# Mutating a nanobody against bacterial inorganic pyrophosphatase

The target, a bacterial inorganic pyrophosphatase: MSQFSIYCKDKLVGHSKLESSDPPMGVAFGDFIPNNTYEDVKPEIVVSYGHQEHLELKVFTESGKQIPCIAVAIQDNTAELPEWLIVEVLGIPYPEYEEIFPQHVEAYKNKFKK

The starting nanobody, numbered sequentially along its chain: QVQLQESGGGLVQAGGSLRLSCAASGSRLRLYLMGWYRQAPGKEREFVAGILGFGLTDYADSVKGRFTISRDNAKNTVYLQMNSLKPEDTAVYYCAVPKDTTGISGFRLGEDDAYWGQGTQVTVSS

Folding the sequences together gives this model.
Amino acid sequence: MSQFSIYCKDKLVGHSKLESSDPPMGVAFGDFIPNNTYEDVKPEIVVSYGHQEHLELKVFTESGKQIPCIAVAIQDNTAELPEWLIVEVLGIPYPEYEEIFPQHVEAYKNKFKK
Amino acid sequence: QVQLQESGGGLVQAGGSLRLSCAASGSRLRLYLMGWYRQAPGKEREFVAGILGFGLTDYADSVKGRFTISRDNAKNTVYLQMNSLKPEDTAVYYCAVPKDTTGISGFRLGEDDAYWGQGTQVTVSS
């Protein structure tokens, strides 16, 4: 539904729907759809997974608001599995999480809470 | 479809160590969250340890400080290093991934909510 923009510093590198989630942990993640600029950073993304702070990865809503979070990471394991290209947004605080991802909070409530 | 294959179980003396592996395969499945669970005879399956994509980990209280989970993304494999083993750790150990990654809650997985491996037996003798 919504498309989120993924930046490496000042450069747009791709998009994601952030279709997967762990709402209690403030996590949203999903398939990362890279653009041509991603190829410039891909080698560093691949080797630095778990230590990507220097890449200054950022995520923006369609309206251009930066998502507040502790970290953004890209897991590129496409050398092993061509479809394994994931962006993760970690530590999104409340109330912003529910404002950005009401559908994820609702899906969690339907599975685990009354 | 996801296929999960556990290995590394066996018989070990109390105080010993084992390293379990879980290799995952599937034509299209994204394996972001992987966890280890165990079931002793006559008991319900319980969470042991889990790892998320960015390397965030969680452990059951009974194994904290003794067990370490890690992942090798290049090999699509999750490991459970089990040190200082006790007879109470005797169980079949399973790895699992969630079927539906929308609205998950950490490593809480019902039997119908996950793909499970066939399990590997760990037996700790005194």

Every structure and outcome here was computed, and none was measured in an assay.

1. T102L — predicted call: far worse than the starting design. The binder's Thr102, in CDR3, had hydrogen-bonded to the backbone of target Glu19 and, through its own backbone, to target Lys111. With leucine, no reliable pose emerged. Leucine is larger and has no hydroxyl, so this spot probably suited a small polar side chain.

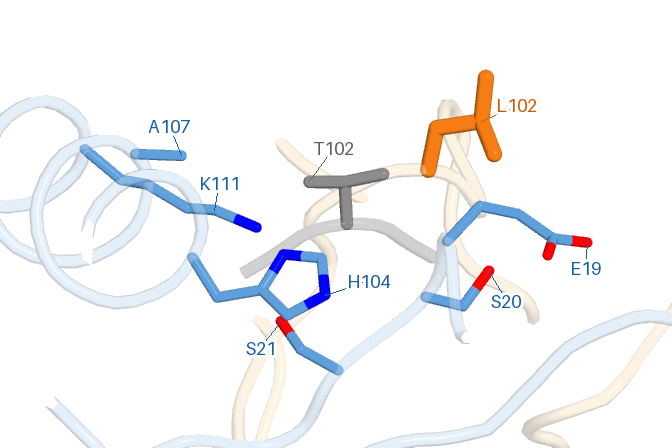
T102L near target Glu19 and Lys111, with the old side chain in gray, the new one in orange and the target's residues in blue. Only one of the repeated predictions is pictured each time, with dashes for its possible hydrogen bonds; some don't hold up in repeat predictions, and the text doesn't count them.

2. With R28E+Y32D in place, predicted binding was far weaker than for the working design, and the model could not place the binder with confidence. In CDR1, Arg28 had formed a salt bridge with target Glu83, while Tyr32 lay against target Phe29 and Glu88. Two new carboxylates facing an acidic surface may have been repelled, though neither was tested alone.

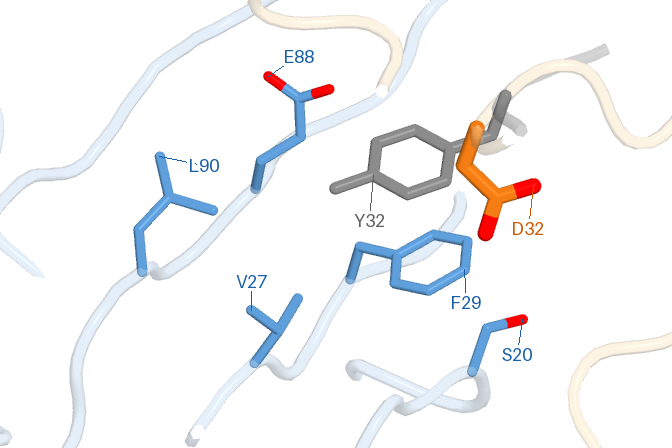
Y32D near target Phe29 and Glu88, with the variant overlaid on the earlier design's pose.

3. In the computational screen, I104F was predicted to weaken binding. The binder's Ile104, in CDR3, had made a backbone-to-backbone hydrogen bond with target Ser21 and rested against target Asp22. The variant had no dependable pose. Perhaps the ring fitted poorly where the two chains ran so close.

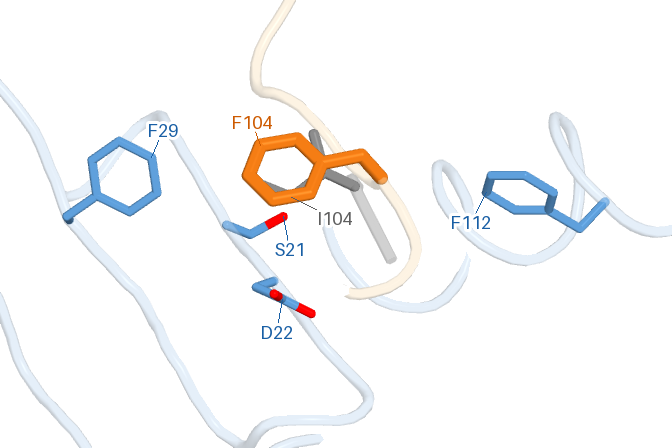
I104F beside target Ser21, Asp22 and Phe29.

4. L56K+G103S was predicted to be worse, and its binding mode was uncertain. Leu56, in the binder's CDR2, had no consistent target contact, whereas Gly103 in CDR3 made two backbone hydrogen bonds to target Ser21. Disturbing the glycine seemed the likelier cause, but the pair could not be separated.

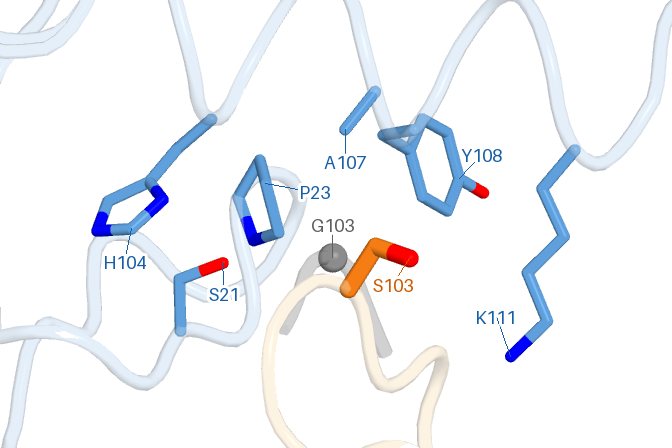
G103S near target Ser21, Pro23 and Tyr108.

5. With I104P, modelled binding was weaker than for the working design, again without a trustworthy pose. Proline has no backbone NH and restricts how the chain bends, either of which could have upset the pairing between the binder's Ile104 and target Ser21.

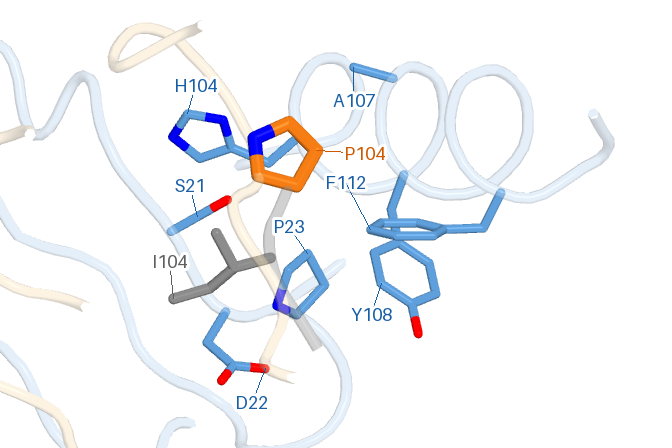
I104P beside target Ser21, Asp22 and Pro23.

6. F54T+G103E was predicted to leave binding about unchanged, and was not kept. The binder's Phe54, in CDR2, had covered target Tyr49, Gly50, Ala73 and Leu90, with backbone hydrogen bonds to Tyr49 and Glu88. Threonine touched Tyr49 and hydrogen-bonded to Glu88. Binder Glu103 gave up glycine's bonds to target Ser21 and leaned on target Glu19. As the pose shifted, the salt bridge from binder Asp100 to target Lys111 broke, but binder Tyr32 reached target Trp84 and Ile86. Gains and losses apparently balanced.

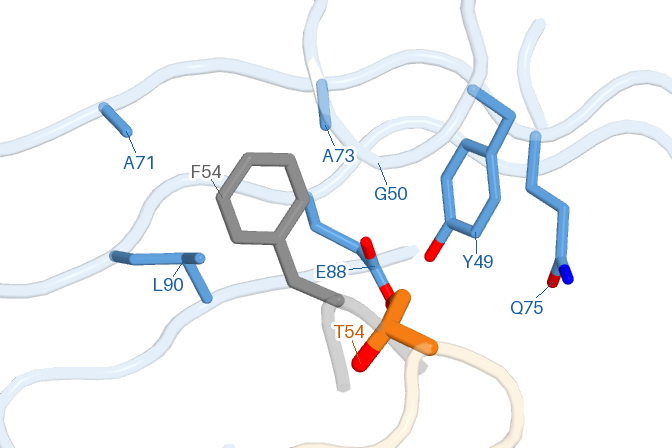
F54T near target Tyr49, Glu88 and Leu90.

7. F54L+T101Y — predicted call: worse, with no convincing pose. Besides losing the ring at 54, the binder lost Thr101 in CDR3, which had hydrogen-bonded to target Ser20, paired backbones with Ser21 and touched Phe29. Since threonine had been tolerated at 54 in the previous pair, the bulky tyrosine was the more plausible culprit, though not a proven one.

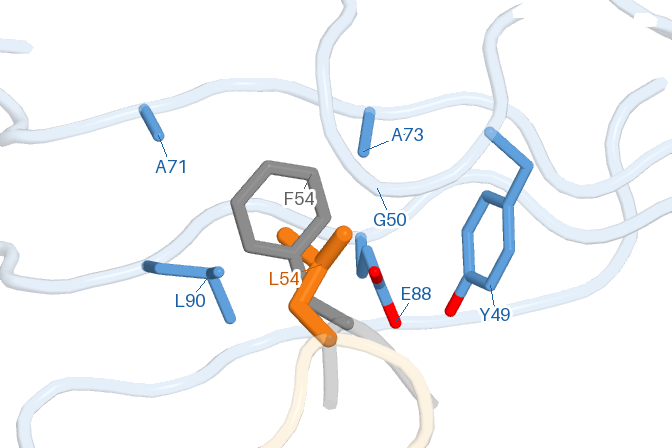
F54L near target Tyr49, Ala73 and Leu90.

8. With L31I+F54G in place, expected binding was about the same, and the working design stood. The binder's Leu31, in CDR1, had packed against target Trp84, which isoleucine only grazed. Binder Gly54 kept just a backbone hydrogen bond to target Tyr49. The pose moved, bringing binder Arg30 to the target's Trp84 and Glu83 backbone, and binder Leu52 to target Phe29. The ring at 54 seemed dispensable when the binder could resettle.

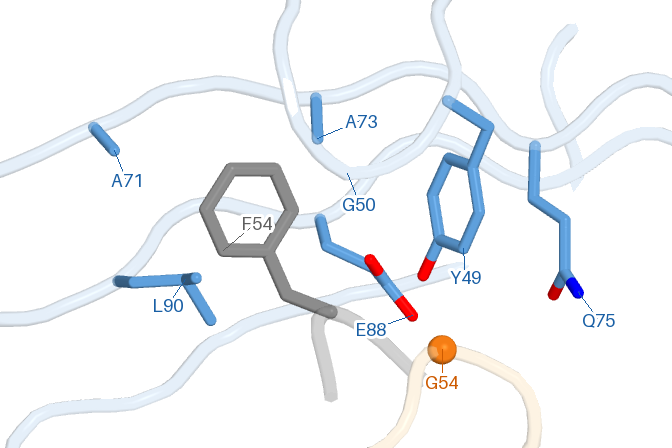
F54G near target Tyr49, Gly50 and Glu88.

9. The screen predicted that R30I+S105T would greatly weaken binding, and gave no firm pose. The binder's Arg30, in CDR1, had formed salt bridges with target Glu19 and Asp31, which isoleucine cannot do. Its Ser105, in CDR3, had sat against target Tyr108 and Phe112, where threonine adds a methyl group. Lost charge, crowding or both may have been responsible.

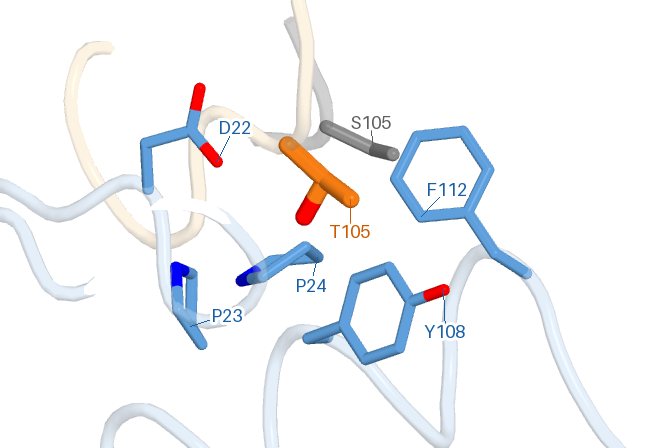
S105T near target Tyr108 and Phe112, with the variant overlaid on the earlier design's pose.

10. G53N — predicted call: far better, making this the working design. Gly53, in the binder's CDR2, had hardly reached the target. Asparagine, whose amide can both donate and accept hydrogen bonds, bonded to target Gln75 and Glu88. Binder Arg28 also gained contact with target Trp84 and Ile86, and binder Leu29 with target Glu19, while a few contacts elsewhere lapsed. The new bonds probably helped in this arrangement of the loops.

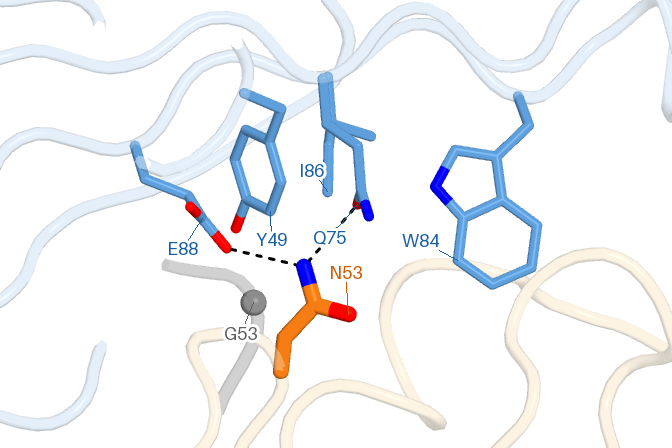
G53N beside target Gln75 and Glu88.

11. With T101P in place, predicted binding was far weaker than for the new working design, and no pose could be trusted. Proline removed both the hydroxyl and the backbone NH of the binder's Thr101, likely undermining its hydrogen bonds to target Ser20 and Ser21.

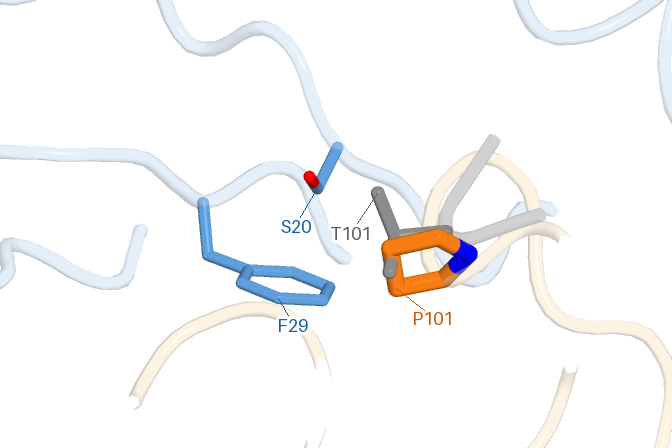
T101P near target Ser20 and Phe29, with the variant overlaid on the earlier design's pose.

12. T101Q was predicted to weaken binding greatly. The binder's glutamine made neither of threonine's hydrogen bonds and only brushed target Ser20 and Phe29. The pose shifted, costing binder Arg28 its salt bridge with target Glu83. Polarity alone was evidently not enough, and threonine's short reach probably mattered.

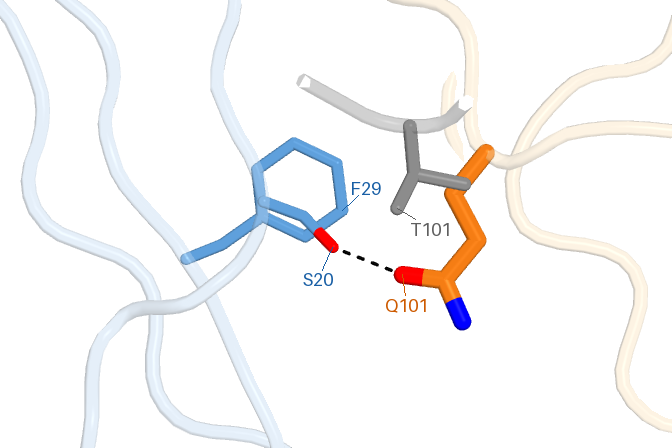
Close-up of T101Q with target Ser20 and Phe29.

13. G103M — predicted call: far worse. Methionine packed against target Pro23, Ala107, Tyr108 and Phe112, but glycine's two hydrogen bonds to target Ser21 disappeared. Binder Thr102 paired with Ser21 instead, and binder Tyr32 lost a hydrogen bond to target Asp22. The extra hydrophobic contact apparently did not repay the rearrangement. Glutamate had been tolerated here, but only alongside F54T and in a shifted pose.

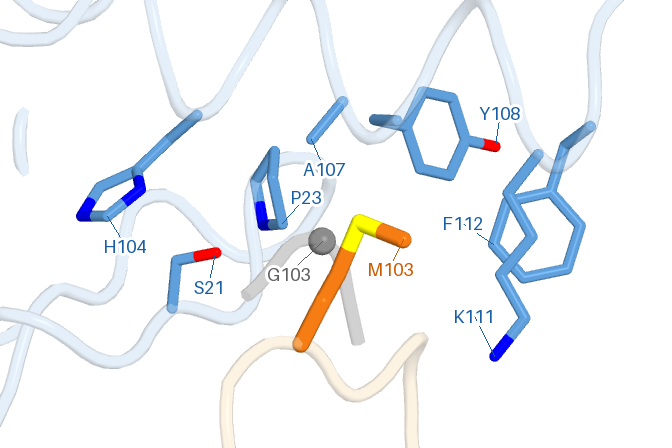
G103M among target Ser21, Pro23, Ala107, Tyr108 and Phe112.

14. With L31W+L52R in place, modelled binding was stronger, and both mutations joined the working design. The binder's Trp31 packed on target Trp84 as leucine had, but offered a broad aromatic face. In CDR2, Leu52 had by now only skimmed target Met25, whereas arginine formed a salt bridge with target Asp22. Binder Leu56 also gained contact with Met25. Both substitutions made chemical sense, and this variant could not divide the credit.

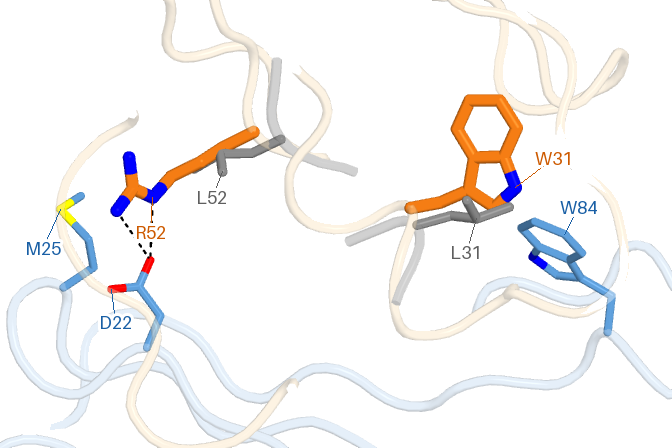
L31W and L52R with target Trp84, Asp22 and Met25.

15. In the screen, R28Y+I104H was predicted to weaken binding sharply, leaving the pose unresolved. In the working design, binder Arg28 had a salt bridge with target Asp31, a hydrogen bond to the Glu83 backbone, and packing against Trp84 and Ile86. Tyrosine could not supply the charge. Histidine put another ring at binder position 104, beside target Ser21 and Asp22, where phenylalanine had fared badly. Either could have done the damage.

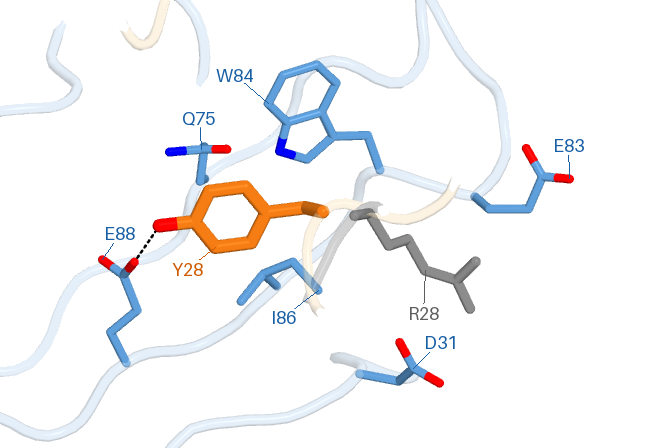
R28Y near target Asp31, Glu83, Trp84 and Ile86.

16. L29S+N53G — predicted call: better, and the pair was carried forward. The binder's Leu29, in CDR1, had packed against target Glu19, Phe29, Gly30 and Ile86, while serine lay just within reach of target Leu81 and Trp84. Restoring the binder's Gly53 removed asparagine's hydrogen bonds, by then to target Tyr49 and Glu88. Both sites lost contacts, but the pose shifted, and binder Arg30 took over from Arg28 at target Asp31, Glu83 and Trp84. The gain may have come from this reseating of CDR1, with asparagine's earlier benefit depending on its surroundings.

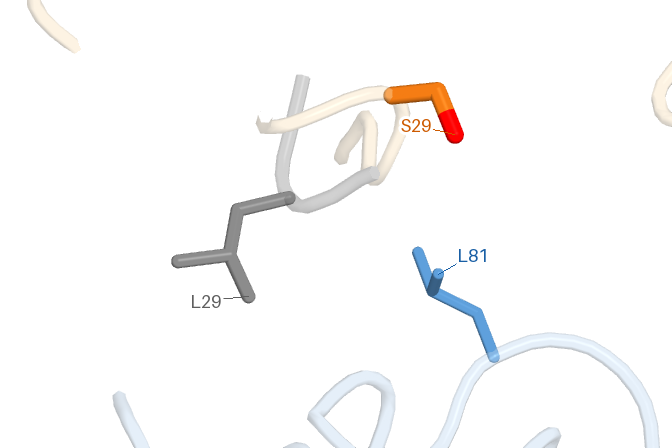
L29S near target Leu81, with the earlier binder overlaid on the variant's pose.

17. With W31L in place, predicted binding was far weaker than for the working design. Leucine scarcely met target Trp84, against which the binder's tryptophan had packed. Despite new contacts elsewhere, binder Tyr32 left target Glu88, and binder Phe54 lost its hydrogen bond to target Tyr49. This single reversal showed that Trp31 mattered in this background, probably because its larger ring could span the gap to Trp84.

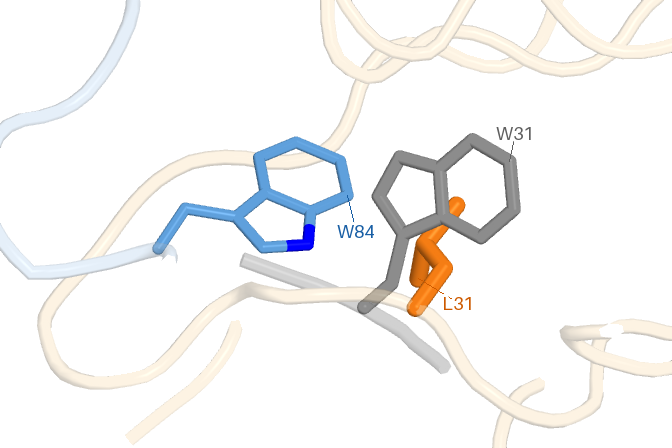
W31L opposite target Trp84.

18. Y32R was predicted to weaken binding substantially, and no credible pose was found. The binder's Tyr32 had rested on target Phe29 and Glu88. Although arginine might seem a good partner for that glutamate, the site appeared to need the flat ring more than a positive charge.

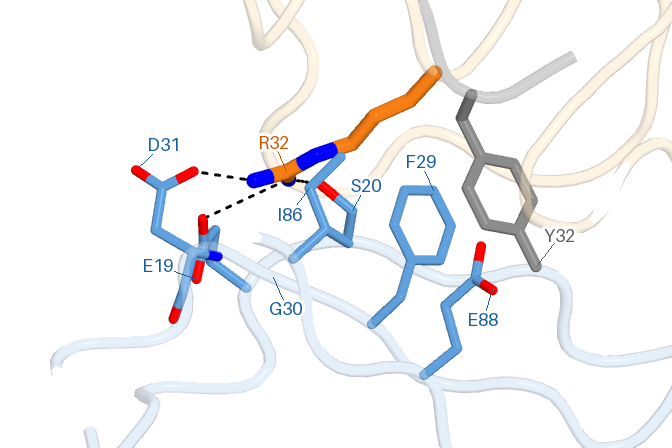
Y32R near target Phe29 and Glu88.

19. S29A — predicted call: far worse. Like serine, the binder's alanine made only glancing contact with target Leu81 and Trp84, and binder Arg28 even regained a salt bridge with target Asp31. The contacts did not explain the drop. The serine hydroxyl may have helped shape CDR1, but that is a guess.

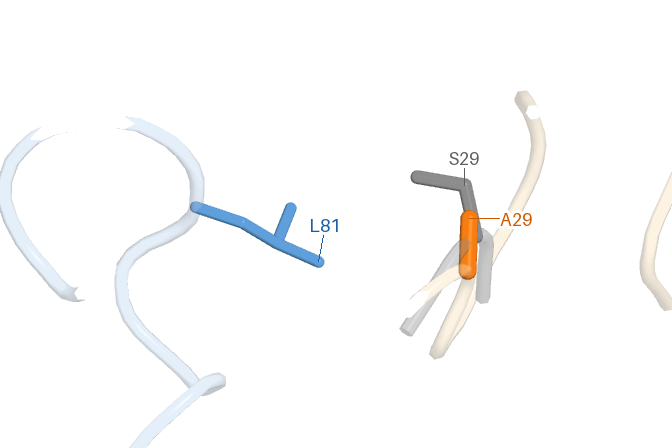
S29A near target Leu81.

The best design overall came from variant 16 and differed from the start by L29S+L31W+L52R. It was predicted to bind far better than the starting nanobody, with a confidently modelled interface.

Its sequence: QVQLQESGGGLVQAGGSLRLSCAASGSRSRWYLMGWYRQAPGKEREFVAGIRGFGLTDYADSVKGRFTISRDNAKNTVYLQMNSLKPEDTAVYYCAVPKDTTGISGFRLGEDDAYWGQGTQVTVSS

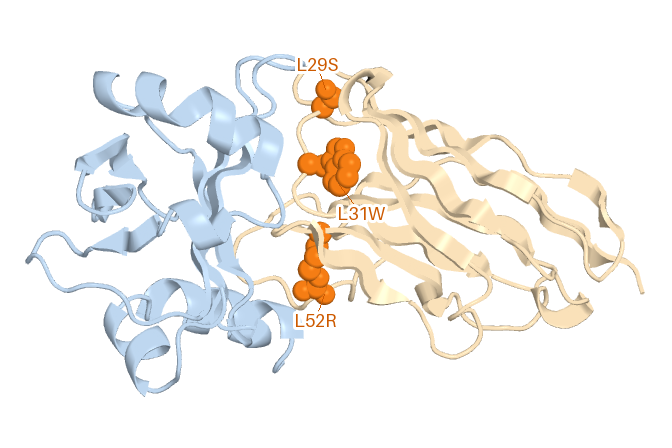
The whole final complex, with the target in pale blue, the binder in pale orange and the side chains that differ from the start as orange spheres.

Against this target, the predictions favored a CDR3 running closely along the target's Glu19 to Asp22. That meant short, hydroxyl-bearing threonines at binder positions 101 and 102, glycine at 103 and isoleucine at 104, with the backbone paired to target Ser21. Binder Asp100 met target Lys111 and binder Ser105 lay against target Tyr108 and Phe112, though neither was tested alone.

In CDR1 and CDR2, the predictions favored aromatic side chains facing aromatic ones, with binder Trp31 on target Trp84 and binder Tyr32 on target Phe29. The best design also set arginines against acidic residues, binder Arg30 at target Asp31 and binder Arg52 at target Asp22, although these were only changed in pairs. Serine was preferred to alanine at binder position 29, for unclear reasons. Binder position 54 was more forgiving, and asparagine at 53 helped in one setting but was not needed in the final pose.

The models generally disfavored proline or larger side chains at binder positions 101 to 104, the loss of the rings at 31 and 32, and acidic replacements in CDR1, where it faced the target's own carboxylates.